The starting design is a 64-residue minibinder that lays a helix, a long loop and a strand against the strands of its target, bacterial peptide deformylase.

Target sequence: MSPSTILQLGHPCLRQVAAPVDHVEAPQIQRLIDDLLTTTTATHGVGIAAPQVGESCQVVIIASHPNPRYPEAPAMKPMALINPQIVAHSDEVVSGWEGCLSVPGRRGVVWRYRQVEVAYLDRWGREQQREFSDFVARIVQHEVDHLQGKVFLDRVKQPQDVLDEQTYWQRR

Starting binder: MKIGPSDFELPDDLTPAERRRAERLLRRFLRRQSRRGWTVVPPDPDSKRPPYLRLNGITARLRR

Structure prediction before any mutation:
């Protein structure tokens, strides 16, 4: 299976509110999940949302792992969250740098809740409710934003909190 | 603003056993958030549908 092309800002799918998935076990949804997993692996990503590959439905992949961009990222088995809803969050917020393949060449400082509780369906349609913390919580919030037609630049507070990729790496 | 179990409406089509379970889940969920000072997050208020929480497959809608 070849990885999908990741859409960039300007494509209308990135600004649409994604539709809920009605039949998680339907073959087209299962294929989409596999495609997103393949695409995330091929791009060395820590997460991806279905709108980024042109599918306006509520499917995201969370796949944290240590990498040059995020050396402290915790490792985990990649997981699919279908129809995810953040049902509760901590009062504590933390800042951190984010980037996105749909916003190439740019990184920004984004404030996220340190912890979130998320209700979702796994890839087999089973009801799940889990807490995510720290970096994984950041990924979850980033990917859920895509399902609402939002990208990380929408969450940056001040213009100086956005850097081009080259400048970002020079300052590290 | 405090949000308690009486602020939510459960589905009309639950069996009595399912309703009791859903009420326990909602109470435990809300108590958990209160104990740790977490905010309960209903869906987008701009939606035409009433705000809701999905808890273990049960939809609890926020009363008007």
């Amino acid at each position: 299976m070849s990885p999908s092309t990741i859409l960039q800002l300007g494509h209308p799918c990135l600004r649409q509110v994604a539709a809920p998935v009605d039949h998680v076990e339907a073959p087209q949804i299962q294929r989409l999940i596999d495609d997103l997993l393949t695409t995330t692996t091929a791009t060395h990503g820590v997460g991806i949302a279905a709108p980024q590959v042109g599918e306006s439905c509520q499917v995201v992949i969370i796949a944290s792992h240590p990498n040059p961009r995020y050396p402290e990222a915790p490792a985990m088995k990649p997981m699919a969250l279908i129809n995810p809803q953040i049902v509760a969050h901590s009062d504590e917020v933390v800042s951190g740098w984010e980037g996105c393949l749909s916003v190439p060449g740019r990184r920004g400082v984004v404030w996220r809740y340190r912890q979130v509780e998320v209700a979702y369906l796994d890839r087999w349609g089973r009801e799940q409710q889990r807490e995510f913390s720290d970096f994984v919580a950041r990924i979850v919030q980033h990917e859920v934003d895509h399902l609402q037609g939002k990208v990380f630049l929408d969450r940056v507070k001040q213009p100086q909190d956005v850097l081009d990729e080259q400048t970002y790496w020079q300052r590290r | 603003m405090k949000i308690g179990p009486s602020d939510f409406e459960l589905p009309d089509d639950l069996t009595p056993a399912e309703r009791r379970r859903a009420e326990r889940l909602l109470r435990r969920f809300l108590r958990r958030q209160s104990r740790r000072g977490w905010t309960v997050v209903p869906p987008d208020p701009d939606s035409k549908r009433p705000p809701y929480l999905r808890l273990n497959g049960i939809t609890a809608r926020l009363r008007r």

Every structure and outcome here is a computed prediction, and no binding has been measured.

On the binder's helix, F29 rests against target V87, A88 and E117. Binder R32 and R36 form salt bridges with E117, R36 also reaches target E131, and binder Q33 hydrogen-bonds to E117. In the binder's loop, W38 covers target A88 to S90 and Q115 to E117, while T39 and V41 pair their backbones with target H89 and V87. Binder Y52, L53 and R54 continue the interface beside target Q85, V87 and E127.

Each variant is made from the best design so far, called the parent, and compared with it.

## Variant 1

Do R32Q and L53F weaken or strengthen the binder's grip?

Result: They greatly weaken the predicted grip. Neutral glutamine on the helix loses the salt bridge to target E117. Binder F53 touches target Q85 as well as V87, but binder R54 loses its backbone hydrogen bond to Q85, and F29 slips off target A88 and E117. Either mutation could be responsible.

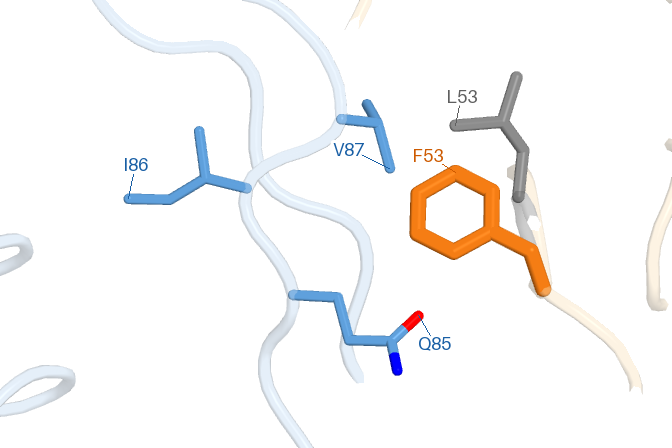
L53F beside target Q85, I86 and V87, with the old side chain gray, the new one orange and target residues blue. Each close-up shows one of several predicted models, with close polar atoms joined by dashes; some don't hold up in repeat predictions, and the text doesn't count them.

## Variant 2

Do G37H and G57S give better affinity than the parent has?

Result: No, predicted affinity is far poorer. In the parent, these loop glycines graze target D91 and make a backbone hydrogen bond to target E127, respectively. The variant cannot be placed reliably, so its contacts offer no explanation. Possibly one loop needs glycine's unusual backbone freedom.

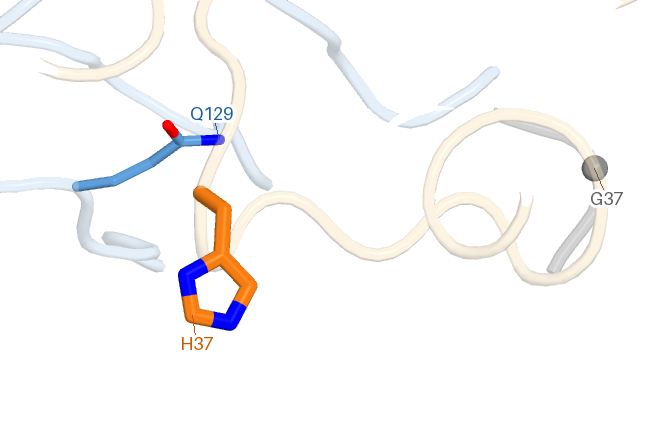
G37H near target Q129, with the variant laid onto the parent's pose.

## Variant 3

Does pairing F29W with T59V favor or disfavor binding?

Result: It disfavors binding in the model. Binder W29 hydrogen-bonds to target E117 but leaves V87. Binder R32 switches from E117 to target E131, and Q33 loses its hold on target A88 and E117. V59, on the binder's second strand, only brushes target E127. Neither mutation can be singled out.

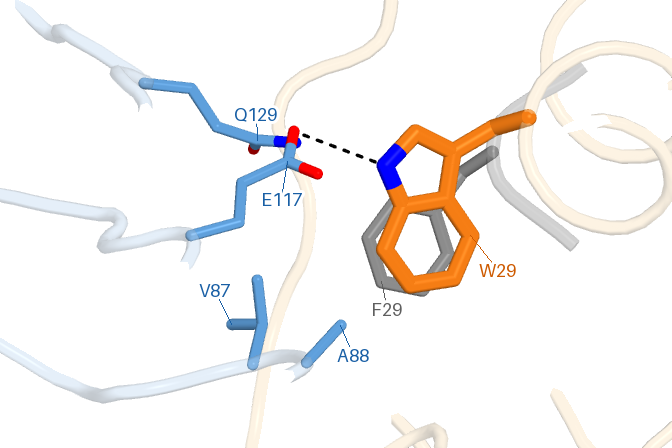
F29W beside target V87, A88, E117 and Q129.

## Variant 4

Do R54F and I58V compromise recognition of the target?

Result: No, predicted recognition is about the same. Binder position 54 trades its salt bridge with target E127 for ring contacts with A119, Y120, L121 and E127, and its backbone hydrogen bond moves from target Q85 to Q129. Gains and losses may cancel. Binder position 58 makes no lasting contact either way, and the parent stays.

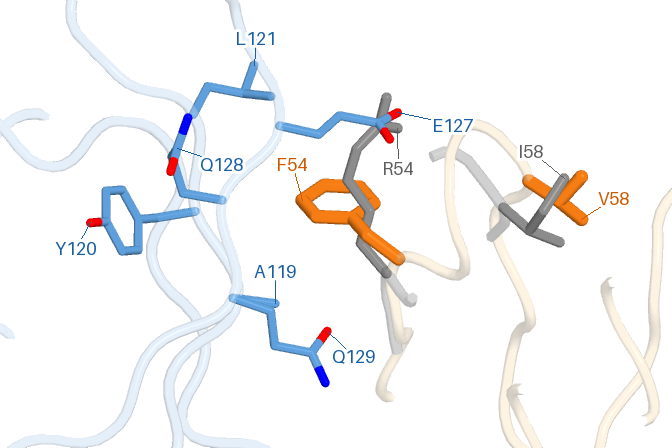
R54F and I58V with target A119 to L121 and E127 to Q129, the old binder laid onto the new pose.

## Variant 5

Would a variant with Y52V and R54F bind more weakly than the parent, or more strongly?

Result: More strongly, the model predicts. Binder F54 again covers target A119 to L121 and E127, while V52 keeps the backbone hydrogen bond to target Q85. Binder P50 gains one to Q85 too. Since R54F brings no net gain alongside I58V, the smaller, strand-friendly V52 may help this stretch settle. Both mutations carry forward into the new parent.

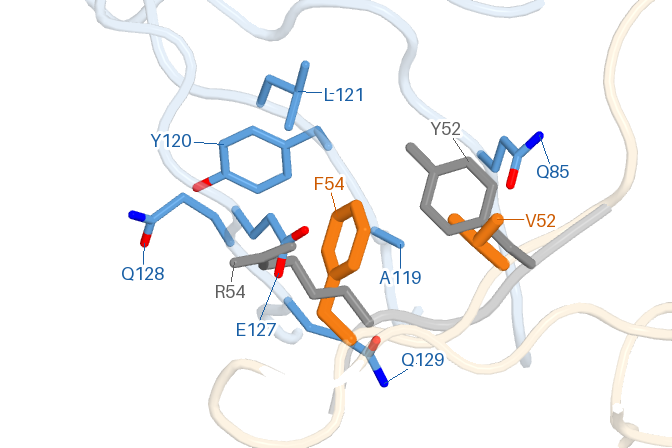
R54F and Y52V with target Q85, A119 to L121 and E127 to Q129, the old binder laid onto the new pose.

## Variant 6

Would F29W with K48P be a step backward?

Result: No, it is a predicted step forward. The larger ring on the helix keeps target V87 and E117, adds A88 and donates a hydrogen bond to E117, although binder R32 and Q33 lose their bonds there. P48 skims target V17 and may stiffen the binder's loop. Given variant 3, the value of W29 may depend on its surroundings. Both mutations join the parent.

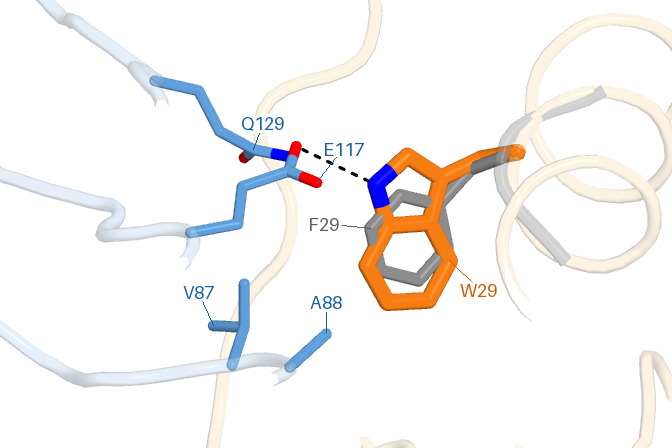
F29W among target V87, A88, E117 and Q129.

## Variant 7

Do V41F and P50Y loosen or tighten the grip?

Result: They loosen it in the model. In the binder's loop, F41 keeps the backbone pairing with target V87 but loses valine's contact with I86. Binder Y50 gives up the backbone hydrogen bond to target Q85. The added bulk appears to buy little.

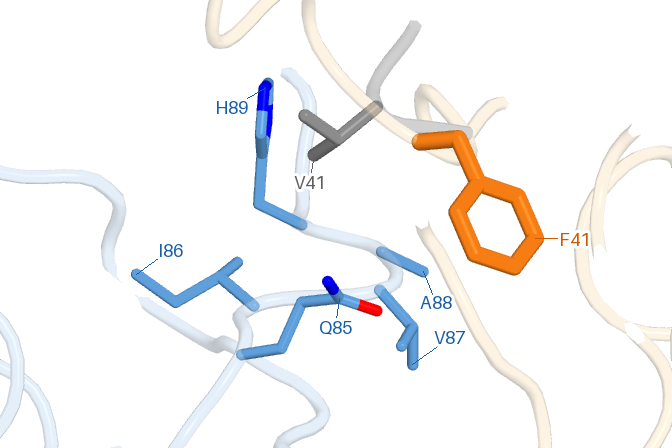
V41F alongside target Q85 to H89.

## Variant 8

Do T39E and F54R improve on the parent's affinity?

Result: No, computed affinity is much poorer. Binder T39 hydrogen-bonds to target D91, whereas E39 puts one negative charge beside another. Binder R54 recovers the salt bridge with target E127 but loses Y120 and L121. Repulsion and reduced packing plausibly both contribute.

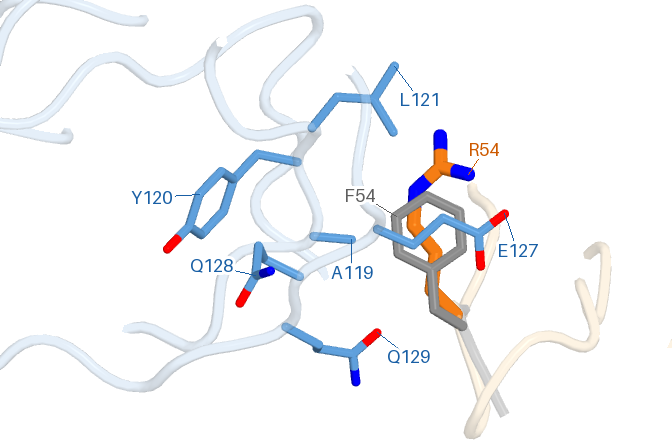
F54R facing target A119 to L121 and E127 to Q129.

## Variant 9

Is binding favored or disfavored by F54R with T59V?

Result: It is predicted to be strongly disfavored. Binder R54 pairs with target E127, and binder V59 leans on that same glutamate, but the ring's contacts with target A119, Y120 and L121 disappear. In this parent, a salt bridge seems a poor substitute for covering that nonpolar patch.

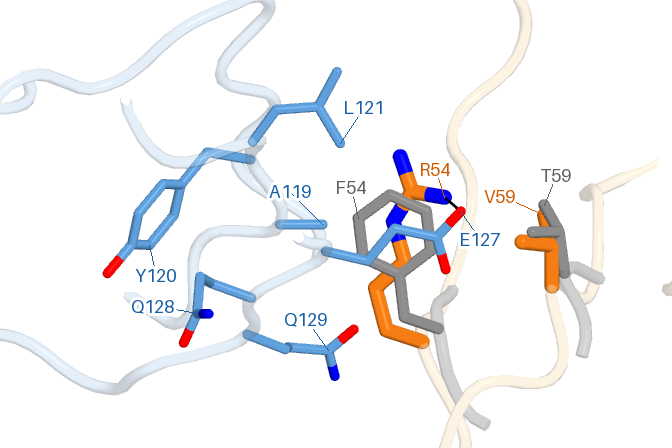
F54R and T59V near target A119 to L121 and E127 to Q129.

## Variant 10

Do R36Y and G37L compromise recognition?

Result: Yes, predicted recognition suffers badly. Tyrosine on the helix forfeits arginine's salt bridges to target E117 and E131. Binder L37 gains a backbone hydrogen bond with target D91, and binder R32 and Q33 return to E117, without making up the difference. The lost charge is a likely cause, though replacing glycine may also hurt.

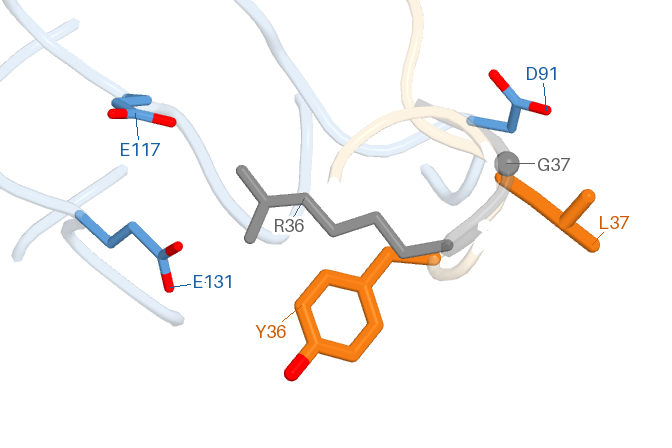
R36Y and G37L with target D91, E117 and E131.

## Variant 11

Would T39I with R49V bind more weakly or more strongly than the parent?

Result: Probably neither, as the predictions are roughly equal. Binder I39 drops the hydrogen bond to target D91 but retains packing and backbone pairing with H89. Binder V49 touches target P20, as arginine does. The D91 bond therefore looks dispensable, and the parent is unchanged.

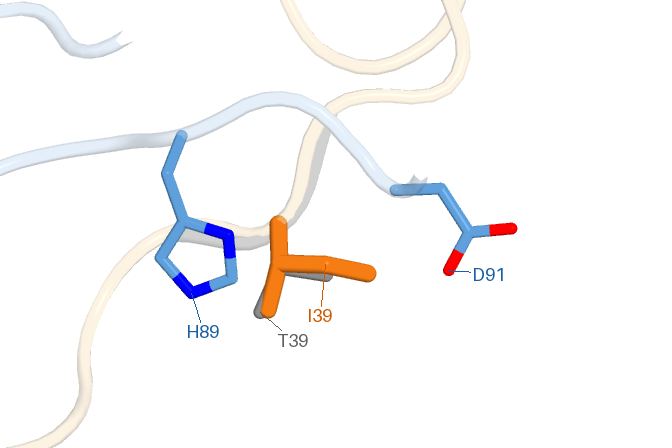
T39I beside target H89 and D91.

## Variant 12

Would R49N with F54V set the binder back?

Result: Yes, modelled binding worsens. Binder N49 stays on target P20 and adds a hydrogen bond to target Q58. Valine at binder position 54 keeps target E127 and Q129 but seems too short to cover A119 to L121. Binder V52 also loses its backbone bond to target Q85.

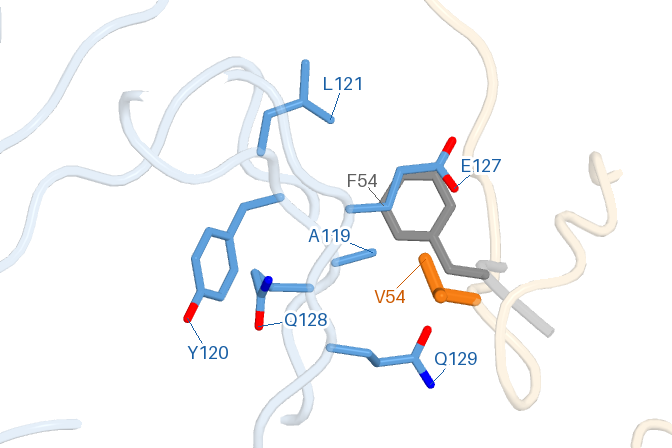
F54V opposite target A119 to L121 and E127 to Q129.

## Variant 13

Is the grip weakened or strengthened by V41Y and R49T?

Result: The predicted grip is much weaker. Binder Y41 keeps its backbone bond with target V87 but no longer nestles against I86 and V87, while binder T49 scarcely reaches target P20. As in variant 7, an aromatic ring appears to fit position 41 less well than compact valine.

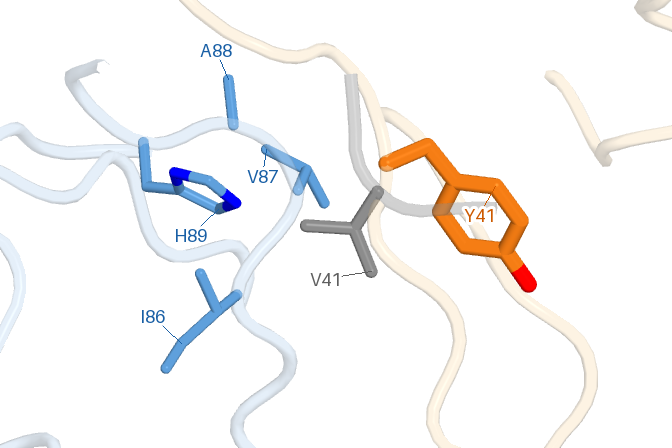
V41Y alongside target I86 to H89.

## Variant 14

Do F54V and T59E raise affinity above the parent's?

Result: No, expected affinity falls sharply. Shrinking binder F54 again uncovers target A119 to L121, and binder E59 brings a negative charge close to target E127. That repulsion may explain why the drop exceeds variant 12's, although binder R49 also leaves target P20.

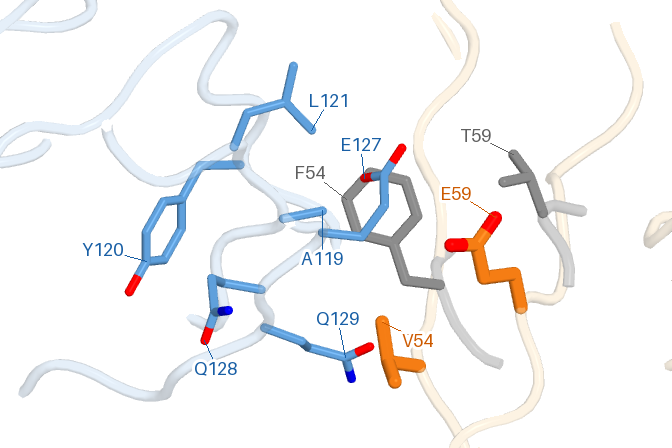
F54V and T59E near target A119 to L121 and E127 to Q129.

## Variant 15

Do L53M and F54I favor or disfavor binding?

Result: They heavily disfavor predicted binding. Binder M53 sits against target V87 just as leucine does. Binder I54 touches target E127 and Q129 but misses A119 to L121. Being hydrophobic is apparently insufficient here without the ring's reach.

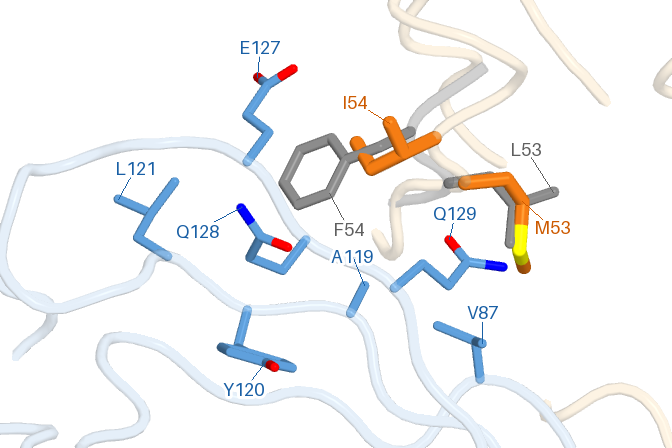
F54I and L53M with target V87, A119 to L121 and E127 to Q129.

## Variant 16

Is recognition compromised by R32L and V40I?

Result: No, it is essentially unaffected in the model. Leucine removes the salt bridge between binder position 32 and target E131, while binder I40, like valine, only grazes target V87 and A88. That bridge may be redundant because binder R36 also reaches E131. Neither mutation is kept.

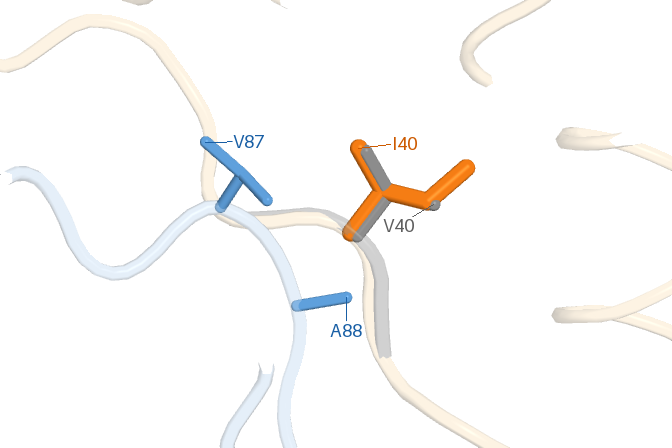
V40I beside target V87 and A88.

## Variant 17

Would R36N with R49K be a step backward?

Result: Yes, predicted binding worsens. Short, neutral asparagine loses the salt bridges to target E117 and E131, and binder K49 lets go of target P20. As in variant 10, binder R32 and Q33 reconnect with E117 but seem unable to replace R36.

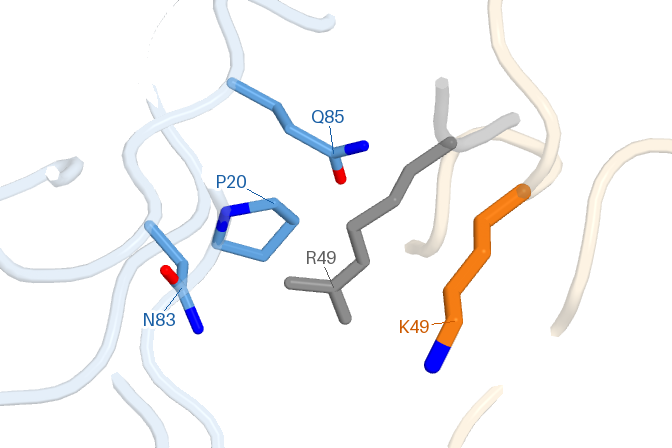
R49K near target P20, N83 and Q85.

## What this target wants

The best design is variant 6, which carries F29W, K48P, Y52V and R54F. It is predicted to bind far better than the starting design, with a confidently modelled interface.

Final binder: MKIGPSDFELPDDLTPAERRRAERLLRRWLRRQSRRGWTVVPPDPDSPRPPVLFLNGITARLRR

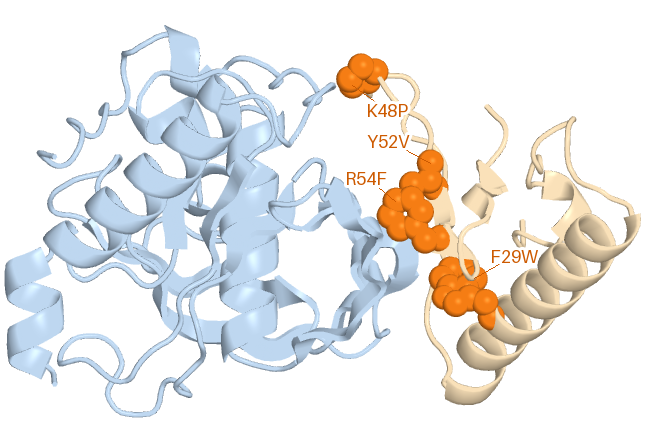
The final complex, with the target pale blue, the binder pale orange and side chains that differ from the start as orange spheres.

The predictions favor a binder that follows the target's strands with backbone hydrogen bonds, from binder positions 39, 41, 50, 52 and 54 to target H89, V87, Q85 and Q129. On that frame they favor phenylalanine at 54 covering target A119 to L121, accompanied by valine at 52. They also favor compact valine at 41 against target I86 and V87, and arginine at 36 bridging target E117 and E131.

Binder W29 and W38 supply broad aromatic surfaces around target A88 and E117, though W29 appears in an improvement only alongside P48, and W38 is never varied. Because mutations come in pairs, all single-position preferences are inferences.

Binder positions 32, 39, 40 and 49 appear to tolerate some hydrophobic replacements in the final design. The predictions argue against acidic side chains at 39 or 59, beside target D91 and E127, and against aromatic rings at 41. They also discourage removing the charge at 36, exchanging F54 for valine, isoleucine or arginine and, more tentatively, replacing L53 or the loop glycines at 37 and 57.